User: The target is the gyrase inhibitor ParE from Alphaproteobacteria: MRAELTDLAERDIRHILRSTIKLFGPKQVRAYAAVIERGIAMVAEEPERPVSAACDELVPGVRRLNLEHAAKRRGGASHCLYYIRGRLKDGSEGIIVVRVLHERMEPRHRLVRRL

The starting nanobody, numbered sequentially along its chain, is: EVQLVESGGGVVQPGGSLRLSCAASGFLLFMYSMSWVRQAPGKGPEWVSSIKAFTGTILYADSVKGRFTISRDNSKNTLYLQMNSLRPEDTALYYCAKEVTKDGPFGYSSQGTLVTVSS

A model of the two together, with the target as the first chain:
Amino acid sequence: MRAELTDLAERDIRHILRSTIKLFGPKQVRAYAAVIERGIAMVAEEPERPVSAACDELVPGVRRLNLEHAAKRRGGASHCLYYIRGRLKDGSEGIIVVRVLHERMEPRHRLVRRL
Amino acid sequence: EVQLVESGGGVVQPGGSLRLSCAASGFLLFMYSMSWVRQAPGKGPEWVSSIKAFTGTILYADSVKGRFTISRDNSKNTLYLQMNSLRPEDTALYYCAKEVTKDGPFGYSSQGTLVTVSS
């Protein structure tokens, strides 16, 4: 199954990566970008994988994957992908990443506002 | 300053191969969707291939599927196009483009690299 990003999810990722380069430099930002890409591929391949969680109490149909599961090491990431199944731009069914939020952020207001 | 510099073009016979490079400066290549676009003499621009930001999704025009491979090396900030089984109709000026908006026009260099496929 293929994945797409909402405009908000793209902005989330771009903000995360700009902050990462500012704090940790270009090697770390490349590594973290690879973690994000792997996490997106994981949810596209198996949307209901055991390490992801349903978040129906926030928004029906939303699931969450902590990117630590896409990292090479435990604690290697601190952000979560929030995603749904949906219709892609080409008309096919796929995965839409709706937000990418730090694991300590309260997701309710950030998800409900623009879904 | 944002720059995109293409190289690797040349003259090859039908069935030959070339590898194009697009070196980017002034921005991090992996943070944007990137495309290869070509323009044959007397024709308008034709999209060839893209790699999407963050998802890494790769797309090809039907005319090049199975023959061309897009890739990137983030440590060198460089986009590549491996072109195999070249045909005379692949003759064009090739340039890389940075996507300016998600659905907007391409941003690209003014130079490109010429590929000529002829016997």

Model: All structures here are modeled, and every effect on binding is a prediction drawn from them, not a measurement.

User: What does Gly104Asp do in the binder's CDR3 loop?

Model: Computed binding goes down sharply. Gly104 has no stable contact with the target, and with aspartate the binder cannot be placed reliably, so contacts offer no explanation. The starting design remains the running best.

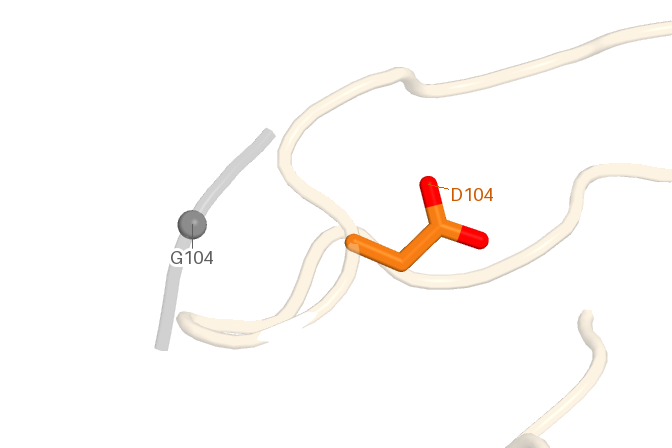
Gly104Asp is overlaid on the earlier pose, with the old side chain gray and the new one orange; target residues, blue in other close-ups, are too distant to appear. Throughout, dashed lines are the polar contacts of just the one model drawn; the description keeps to bonds found in a majority of the models.

User: What about Phe30Leu, in CDR1?

Model: This is a better predicted binder and becomes the running best. Phenylalanine lies against the target's helical residues Val29, Arg30 and Ala33, while leucine touches only Arg30. Binder Arg72 also loses its salt bridge to target Glu37, and binder Lys102 leaves target Glu10. A smaller side chain may fit more easily, but these losses do not explain the gain.

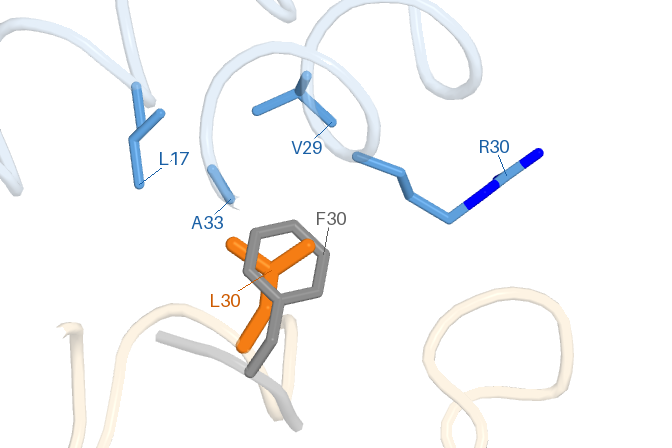
Phe30Leu is shown with target Leu17, Val29, Arg30 and Ala33.

User: With Leu30 in place, how does Gly104Asp fare?

Model: Computed binding is essentially unchanged, so the change is not kept. Where glycine makes no lasting contact, aspartate just grazes target Arg18. The contrast with the first design suggests that a change's effect depends on the surrounding sequence.

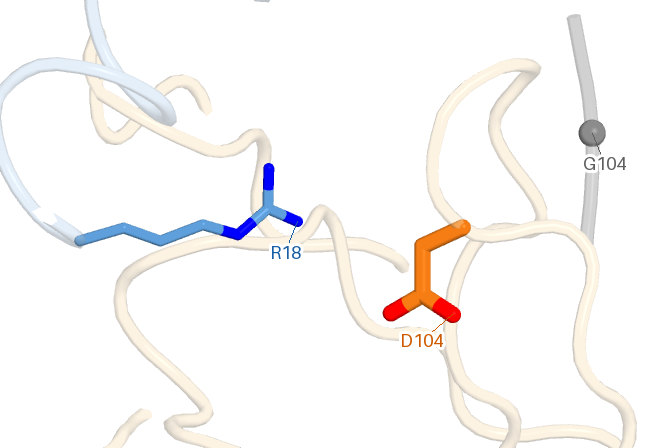
Gly104Asp appears near target Arg18, with the old binder overlaid on the new pose.

User: And Phe54Val, in CDR2?

Model: The design is a far poorer predicted binder. Phe54 nestles between Leu5 on a target strand and Glu10, Ile13, Arg14 and Leu17 on a target helix. Valine gives no dependable pose, probably because it is too short to fill that space.

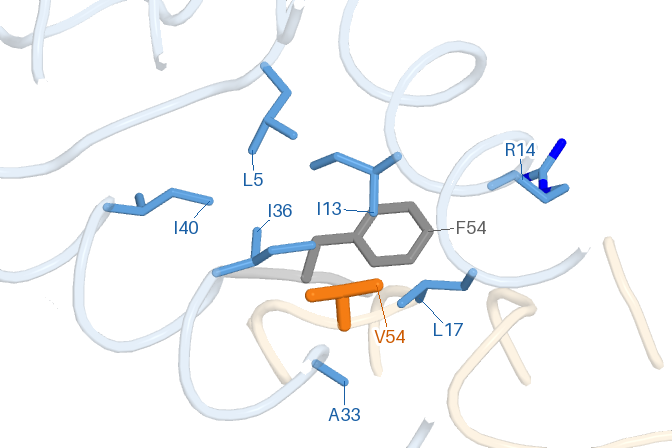
Phe54Val is shown among target residues including Leu5, Ile13, Arg14 and Leu17.

User: What happens with Leu30Ile?

Model: Computed binding goes down, so Leu30 stays. Isoleucine keeps the contact with target Arg30 and adds Val29, but binder Ser75 loses its contact with that arginine. Branching next to the backbone may suit this spot less well.

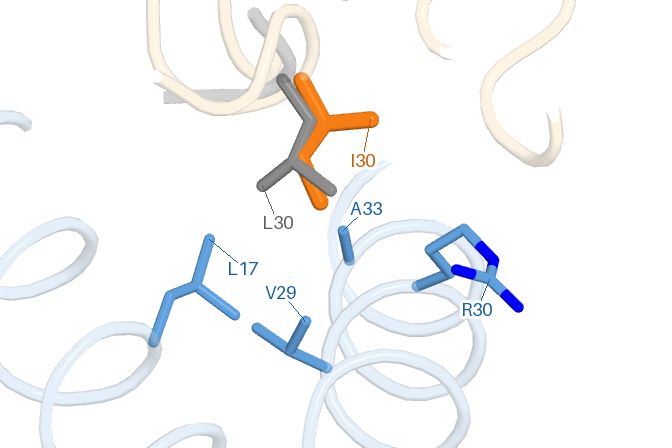
Leu30Ile is drawn beside target Leu17, Val29, Arg30 and Ala33.

User: How about Met31Trp, next door?

Model: It lowers computed binding greatly. Met31 hydrogen-bonds through its backbone to target Arg14 and rests against Leu17 and Arg18. Tryptophan keeps all this and adds packing against Arg14, while binder Ser75 leaves target Arg30. The contacts hardly explain so large a drop, though a rigid, bulky ring may fit less comfortably than flexible methionine.

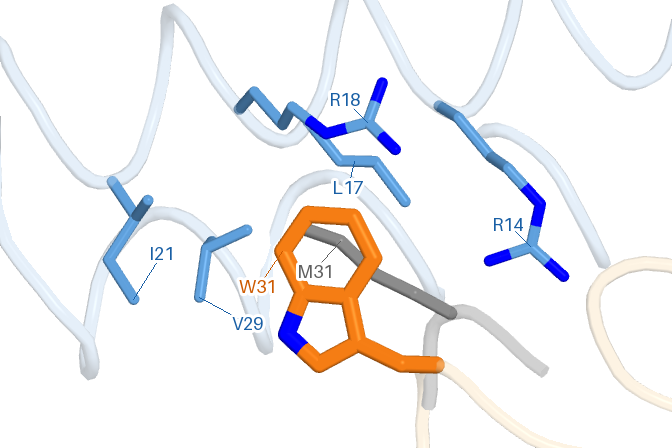
Met31Trp appears with target Arg14, Leu17, Arg18, Ile21 and Val29.

User: What does Tyr32Phe do, also in CDR1?

Model: It makes a much poorer predicted binder. Tyr32 leans on target Arg14 and hydrogen-bonds to Arg18, whereas phenylalanine holds neither. The binder shifts, rearranging the contacts of its Leu28 and Leu30 and drawing Met31 off target Arg18 and Phe54 off target Leu17. Since only the hydroxyl is removed, that group probably helps position the loop.

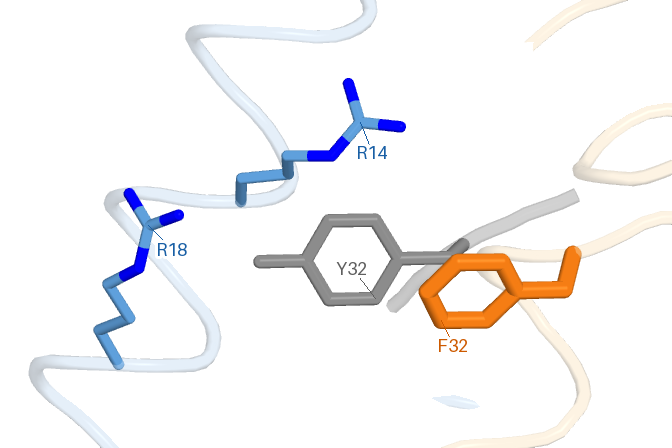
Tyr32Phe is shown with target Arg14 and Arg18.

User: And Phe54Lys?

Model: Computed binding falls steeply. The ring's packing around target Leu5, Ile13 and Leu17 gives way to an uncertain pose. Burying a charge among these nonpolar side chains is likely to be costly, even with target Glu10 nearby.

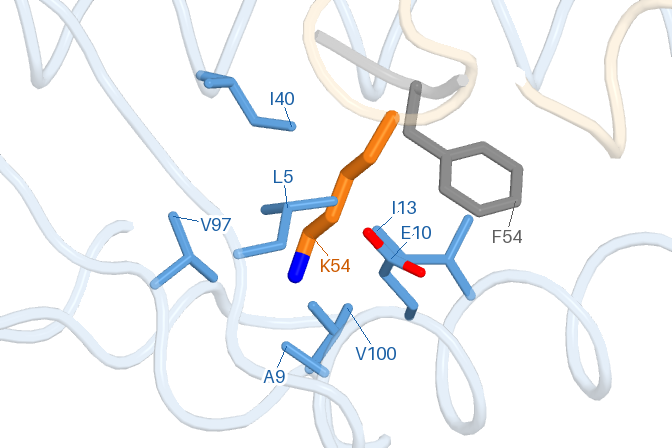
Phe54Lys is overlaid on the earlier pose, near target residues including Leu5, Glu10, Ile13 and Ile40.

User: How does Phe54Tyr compare with the running best?

Model: It is a poorer predicted binder. Tyrosine keeps the ring's contacts except target Glu10, which now forms a salt bridge with binder Lys102. Binder Met31 loses its backbone hydrogen bond to target Arg14. The ring seems to preserve most of the fit, while the hydroxyl may be awkward in a largely nonpolar site.

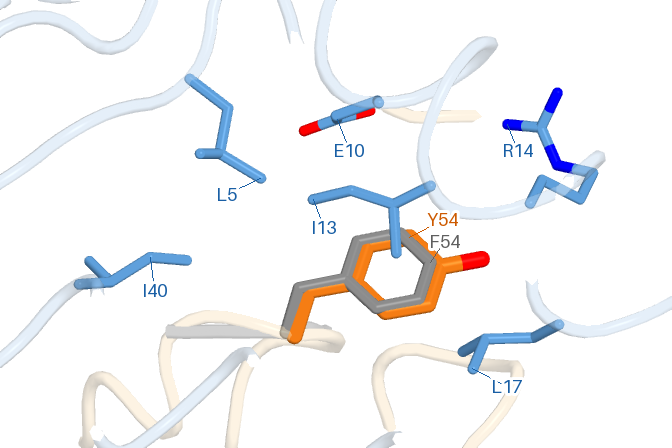
Phe54Tyr sits among target Leu5, Glu10, Ile13, Arg14, Leu17 and Ile40.

User: What comes of Tyr32Thr?

Model: Computed binding goes far down. Threonine loses tyrosine's hold on target Arg14 and Arg18, and the binder shifts with the same contact changes as for Tyr32Phe. Its hydroxyl presumably sits too near the backbone to reach Arg18.

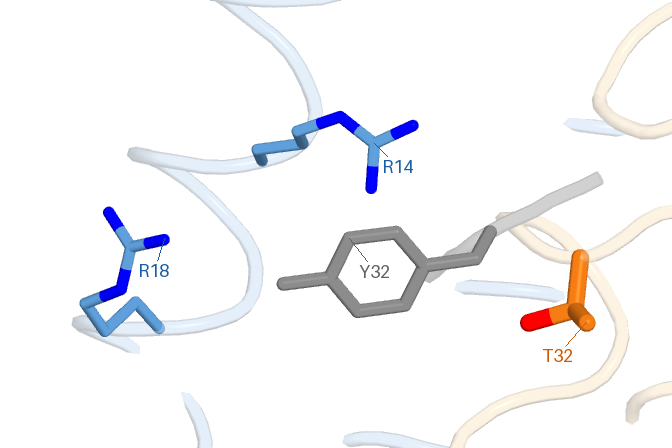
Tyr32Thr is drawn with target Arg14 and Arg18.

User: And Met31Val?

Model: This design is a much poorer predicted binder. Valine retains the backbone hydrogen bond and touches target Arg14 and Leu17, but loses Arg18. Binder Thr55 also leaves target Ile40, while binder Leu30 gains target Ala33. Taken with tryptophan, this suggests that hydrophobicity is not enough here without the appropriate length and shape.

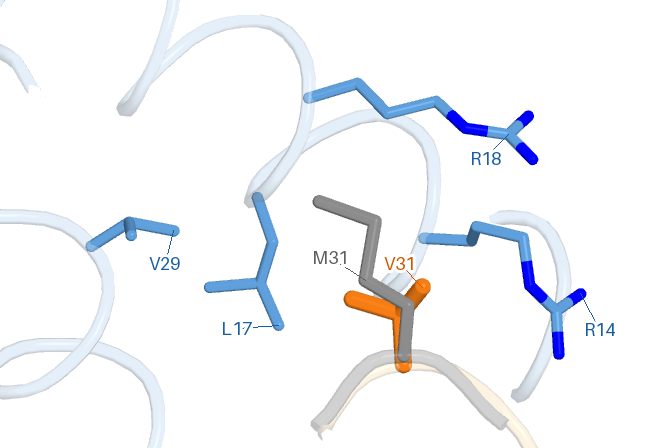
Met31Val appears beside target Arg14, Leu17, Arg18 and Val29.

User: What about Lys52Arg+Val100Ala+Gly104Asp+Phe106Gly?

Model: Computed binding goes up, and all four changes join Leu30 in the running best. None of the replaced residues has a stable target contact. Arg52 in CDR2 now forms a salt bridge with target Glu10, though it also nears the positive target Lys89. In CDR3, Asp104 brushes target Arg18, while Ala100 and Gly106 make no lasting contact. The bridge plausibly helps, but no single change can be credited.

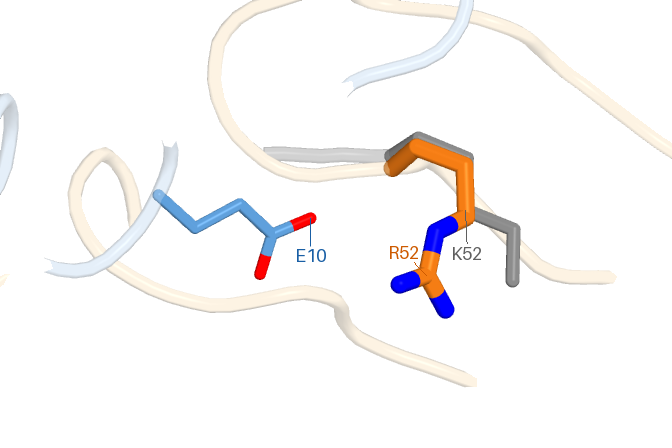
Lys52Arg is shown with target Glu10.

User: On that background, what does Phe54Leu do?

Model: Computed binding drops heavily. Phenylalanine spans the site from target Leu5 to Leu17, whereas leucine leaves the binder without a reliable placement. Leucine is hydrophobic too, so the site probably favors the breadth and flatness of a ring.

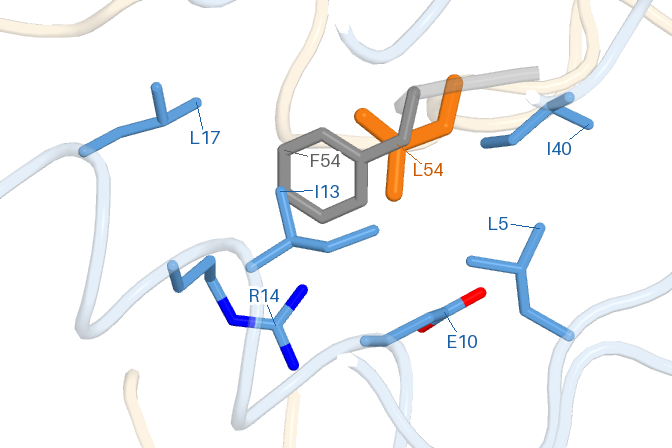
Phe54Leu is drawn among target Leu5, Glu10, Ile13, Arg14, Leu17 and Ile40.

User: And Leu30Phe+Arg52Lys+Asp104Gly+Gly106Phe?

Model: Together they give a far poorer predicted binder. Phe30 touches target Leu17 and Ala33 in place of Arg30, Lys52 lacks the bridge to target Glu10, Gly104 loses the light touch on target Arg18, and Phe106 adds no stable contact. Salt bridges from binder Lys102 to target Asp7 and from binder Asp103 to target Arg14 also disappear. A weakened charge network may be responsible, but the changes cannot be separated here.

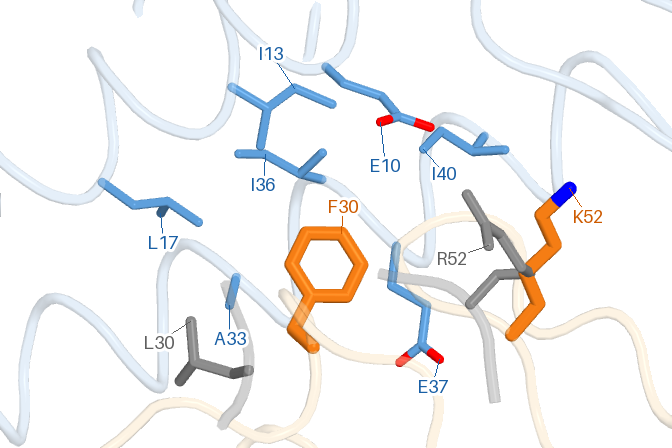
Leu30Phe+Arg52Lys is shown with target residues including Glu10, Leu17 and Ala33.

User: How does Met31Glu fare?

Model: Computed binding goes down. Glutamate keeps the backbone hydrogen bond and gains a salt bridge to target Arg14, but loses methionine's contact with Arg18. The pose moves, taking binder Leu28, Leu30 and Tyr32 off target Ile21, Arg30 and Arg14, respectively. Although both leucines find other partners, the new charge pair apparently does not repay the rearrangement.

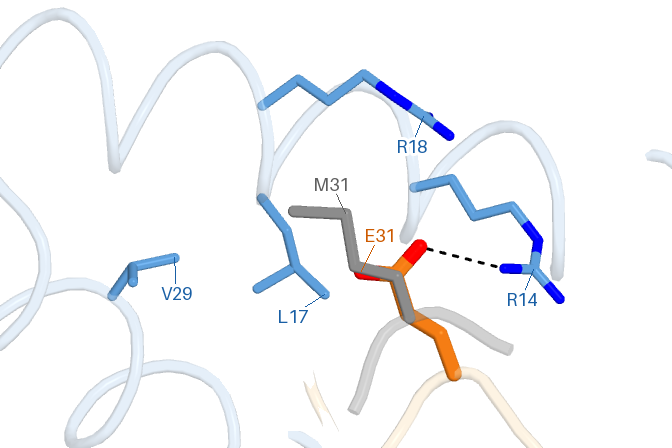
Met31Glu appears with target Arg14, Leu17, Arg18 and Val29.

User: What about Lys102Ser, in CDR3?

Model: It gives a better predicted binder, which becomes the running best. A salt bridge to target Asp7 is replaced by a hydrogen bond to the same residue. Small, neutral serine may satisfy Asp7 without immobilizing a long side chain or bringing positive charge near target Arg11.

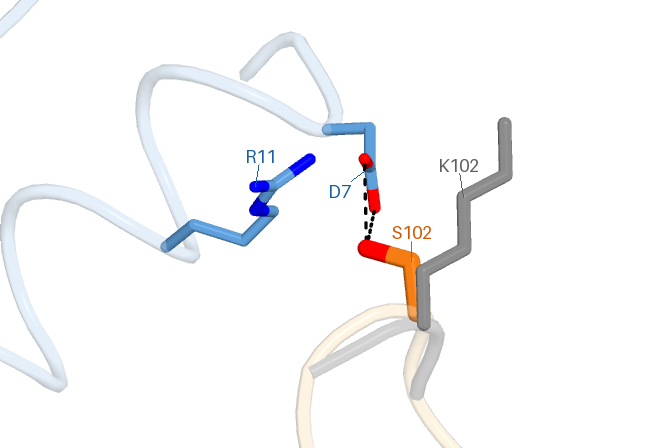
Lys102Ser is drawn beside target Asp7 and Arg11.

User: What happens with Leu28Phe+Thr55Glu+Ala100Val+Ser102Glu?

Model: Computed binding goes down a long way. In the running best, Leu28 touches target Ile21, Thr55 touches target Leu5, Ser102 bonds to target Asp7, and Ala100 has no stable partner. The new design has no trustworthy pose. Acidic groups beside nonpolar Leu5 and negative Asp7 could be unfavorable, but the cause is not isolated.

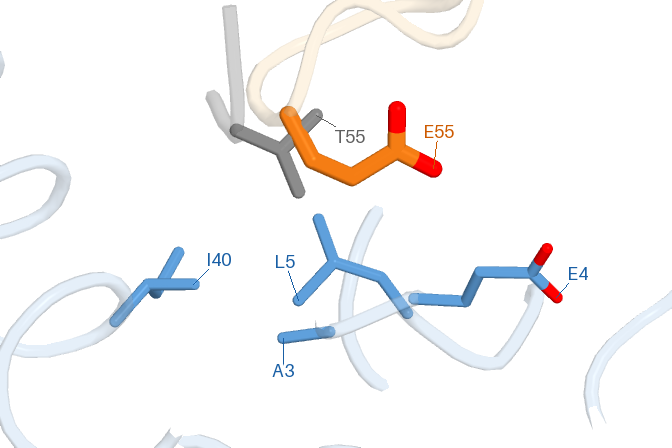
Thr55Glu is shown with target Ala3, Glu4, Leu5 and Ile40.

User: And Ser102Glu alone?

Model: It is a poorer predicted binder, so Ser102 stays. Glutamate gains a salt bridge to target Arg11, but trades the hydrogen bond to Asp7 for likely repulsion. The drop is smaller than in the combined design, suggesting that one or more of the other changes also matters there.

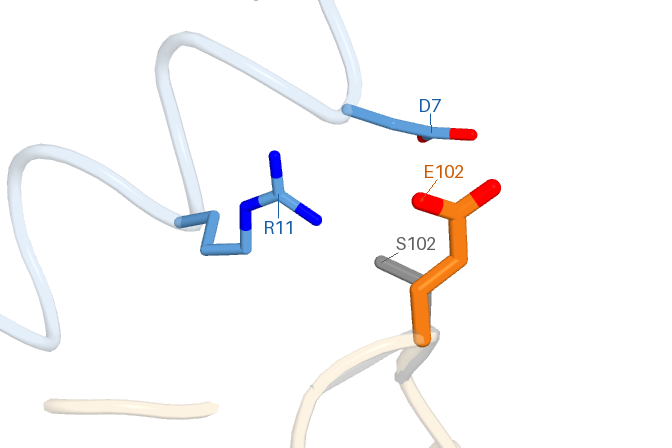
Ser102Glu appears with target Asp7 and Arg11.

User: What does Tyr32Ser do?

Model: Computed binding falls sharply, and Tyr32 is kept. Serine loses the contacts with target Arg14 and Arg18, and binder Asp103 stops packing against Arg14. As with phenylalanine and threonine, this suggests that ring and hydroxyl are needed together.

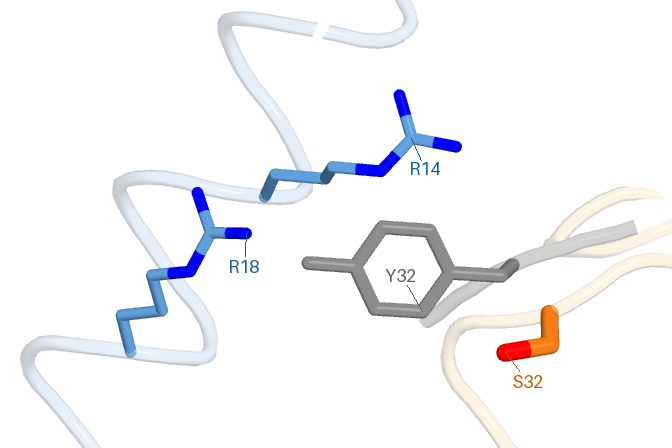
Tyr32Ser is drawn beside target Arg14 and Arg18.

User: Which design is best overall?

Model: The one carrying Phe30Leu+Lys52Arg+Val100Ala+Lys102Ser+Gly104Asp+Phe106Gly. It is a far better predicted binder than the start, and its interface is modeled with confidence.

Its sequence is: EVQLVESGGGVVQPGGSLRLSCAASGFLLLMYSMSWVRQAPGKGPEWVSSIRAFTGTILYADSVKGRFTISRDNSKNTLYLQMNSLRPEDTALYYCAKEATSDDPGGYSSQGTLVTVSS

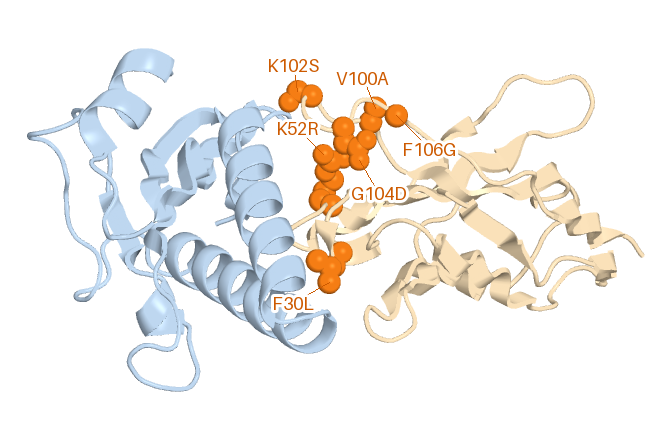
The final complex shows the target in pale blue and the binder in pale orange, with side chains that differ from the start as orange spheres.

User: What does this target want from a binder?

Model: The predictions favor a nonpolar anchor bordered by polar contacts. Binder Phe54 supplies a plain aromatic ring among target Leu5, Ile13 and Leu17. Flexible Met31 and Tyr32, with both its ring and hydroxyl, engage target Arg14 and Arg18. At binder position 30, leucine is preferred to phenylalanine or isoleucine, and at 102 a small, neutral hydrogen-bonding side chain suits target Asp7. The favored design also pairs binder Arg52 with target Glu10 and binder Asp103 with target Arg14 and Arg18, and rests Leu28 and Thr55 on target Ile21 and Leu5, though none of these is tested alone.

On the binder, the predictions argue against aliphatic, charged or hydroxyl-bearing replacements at 54, against bulky, short branched or acidic ones at 31, against losing either feature of Tyr32, and against an acid at 102. They favor preserving the overall fit over simply adding contacts, since even a new salt bridge can come with lower computed binding.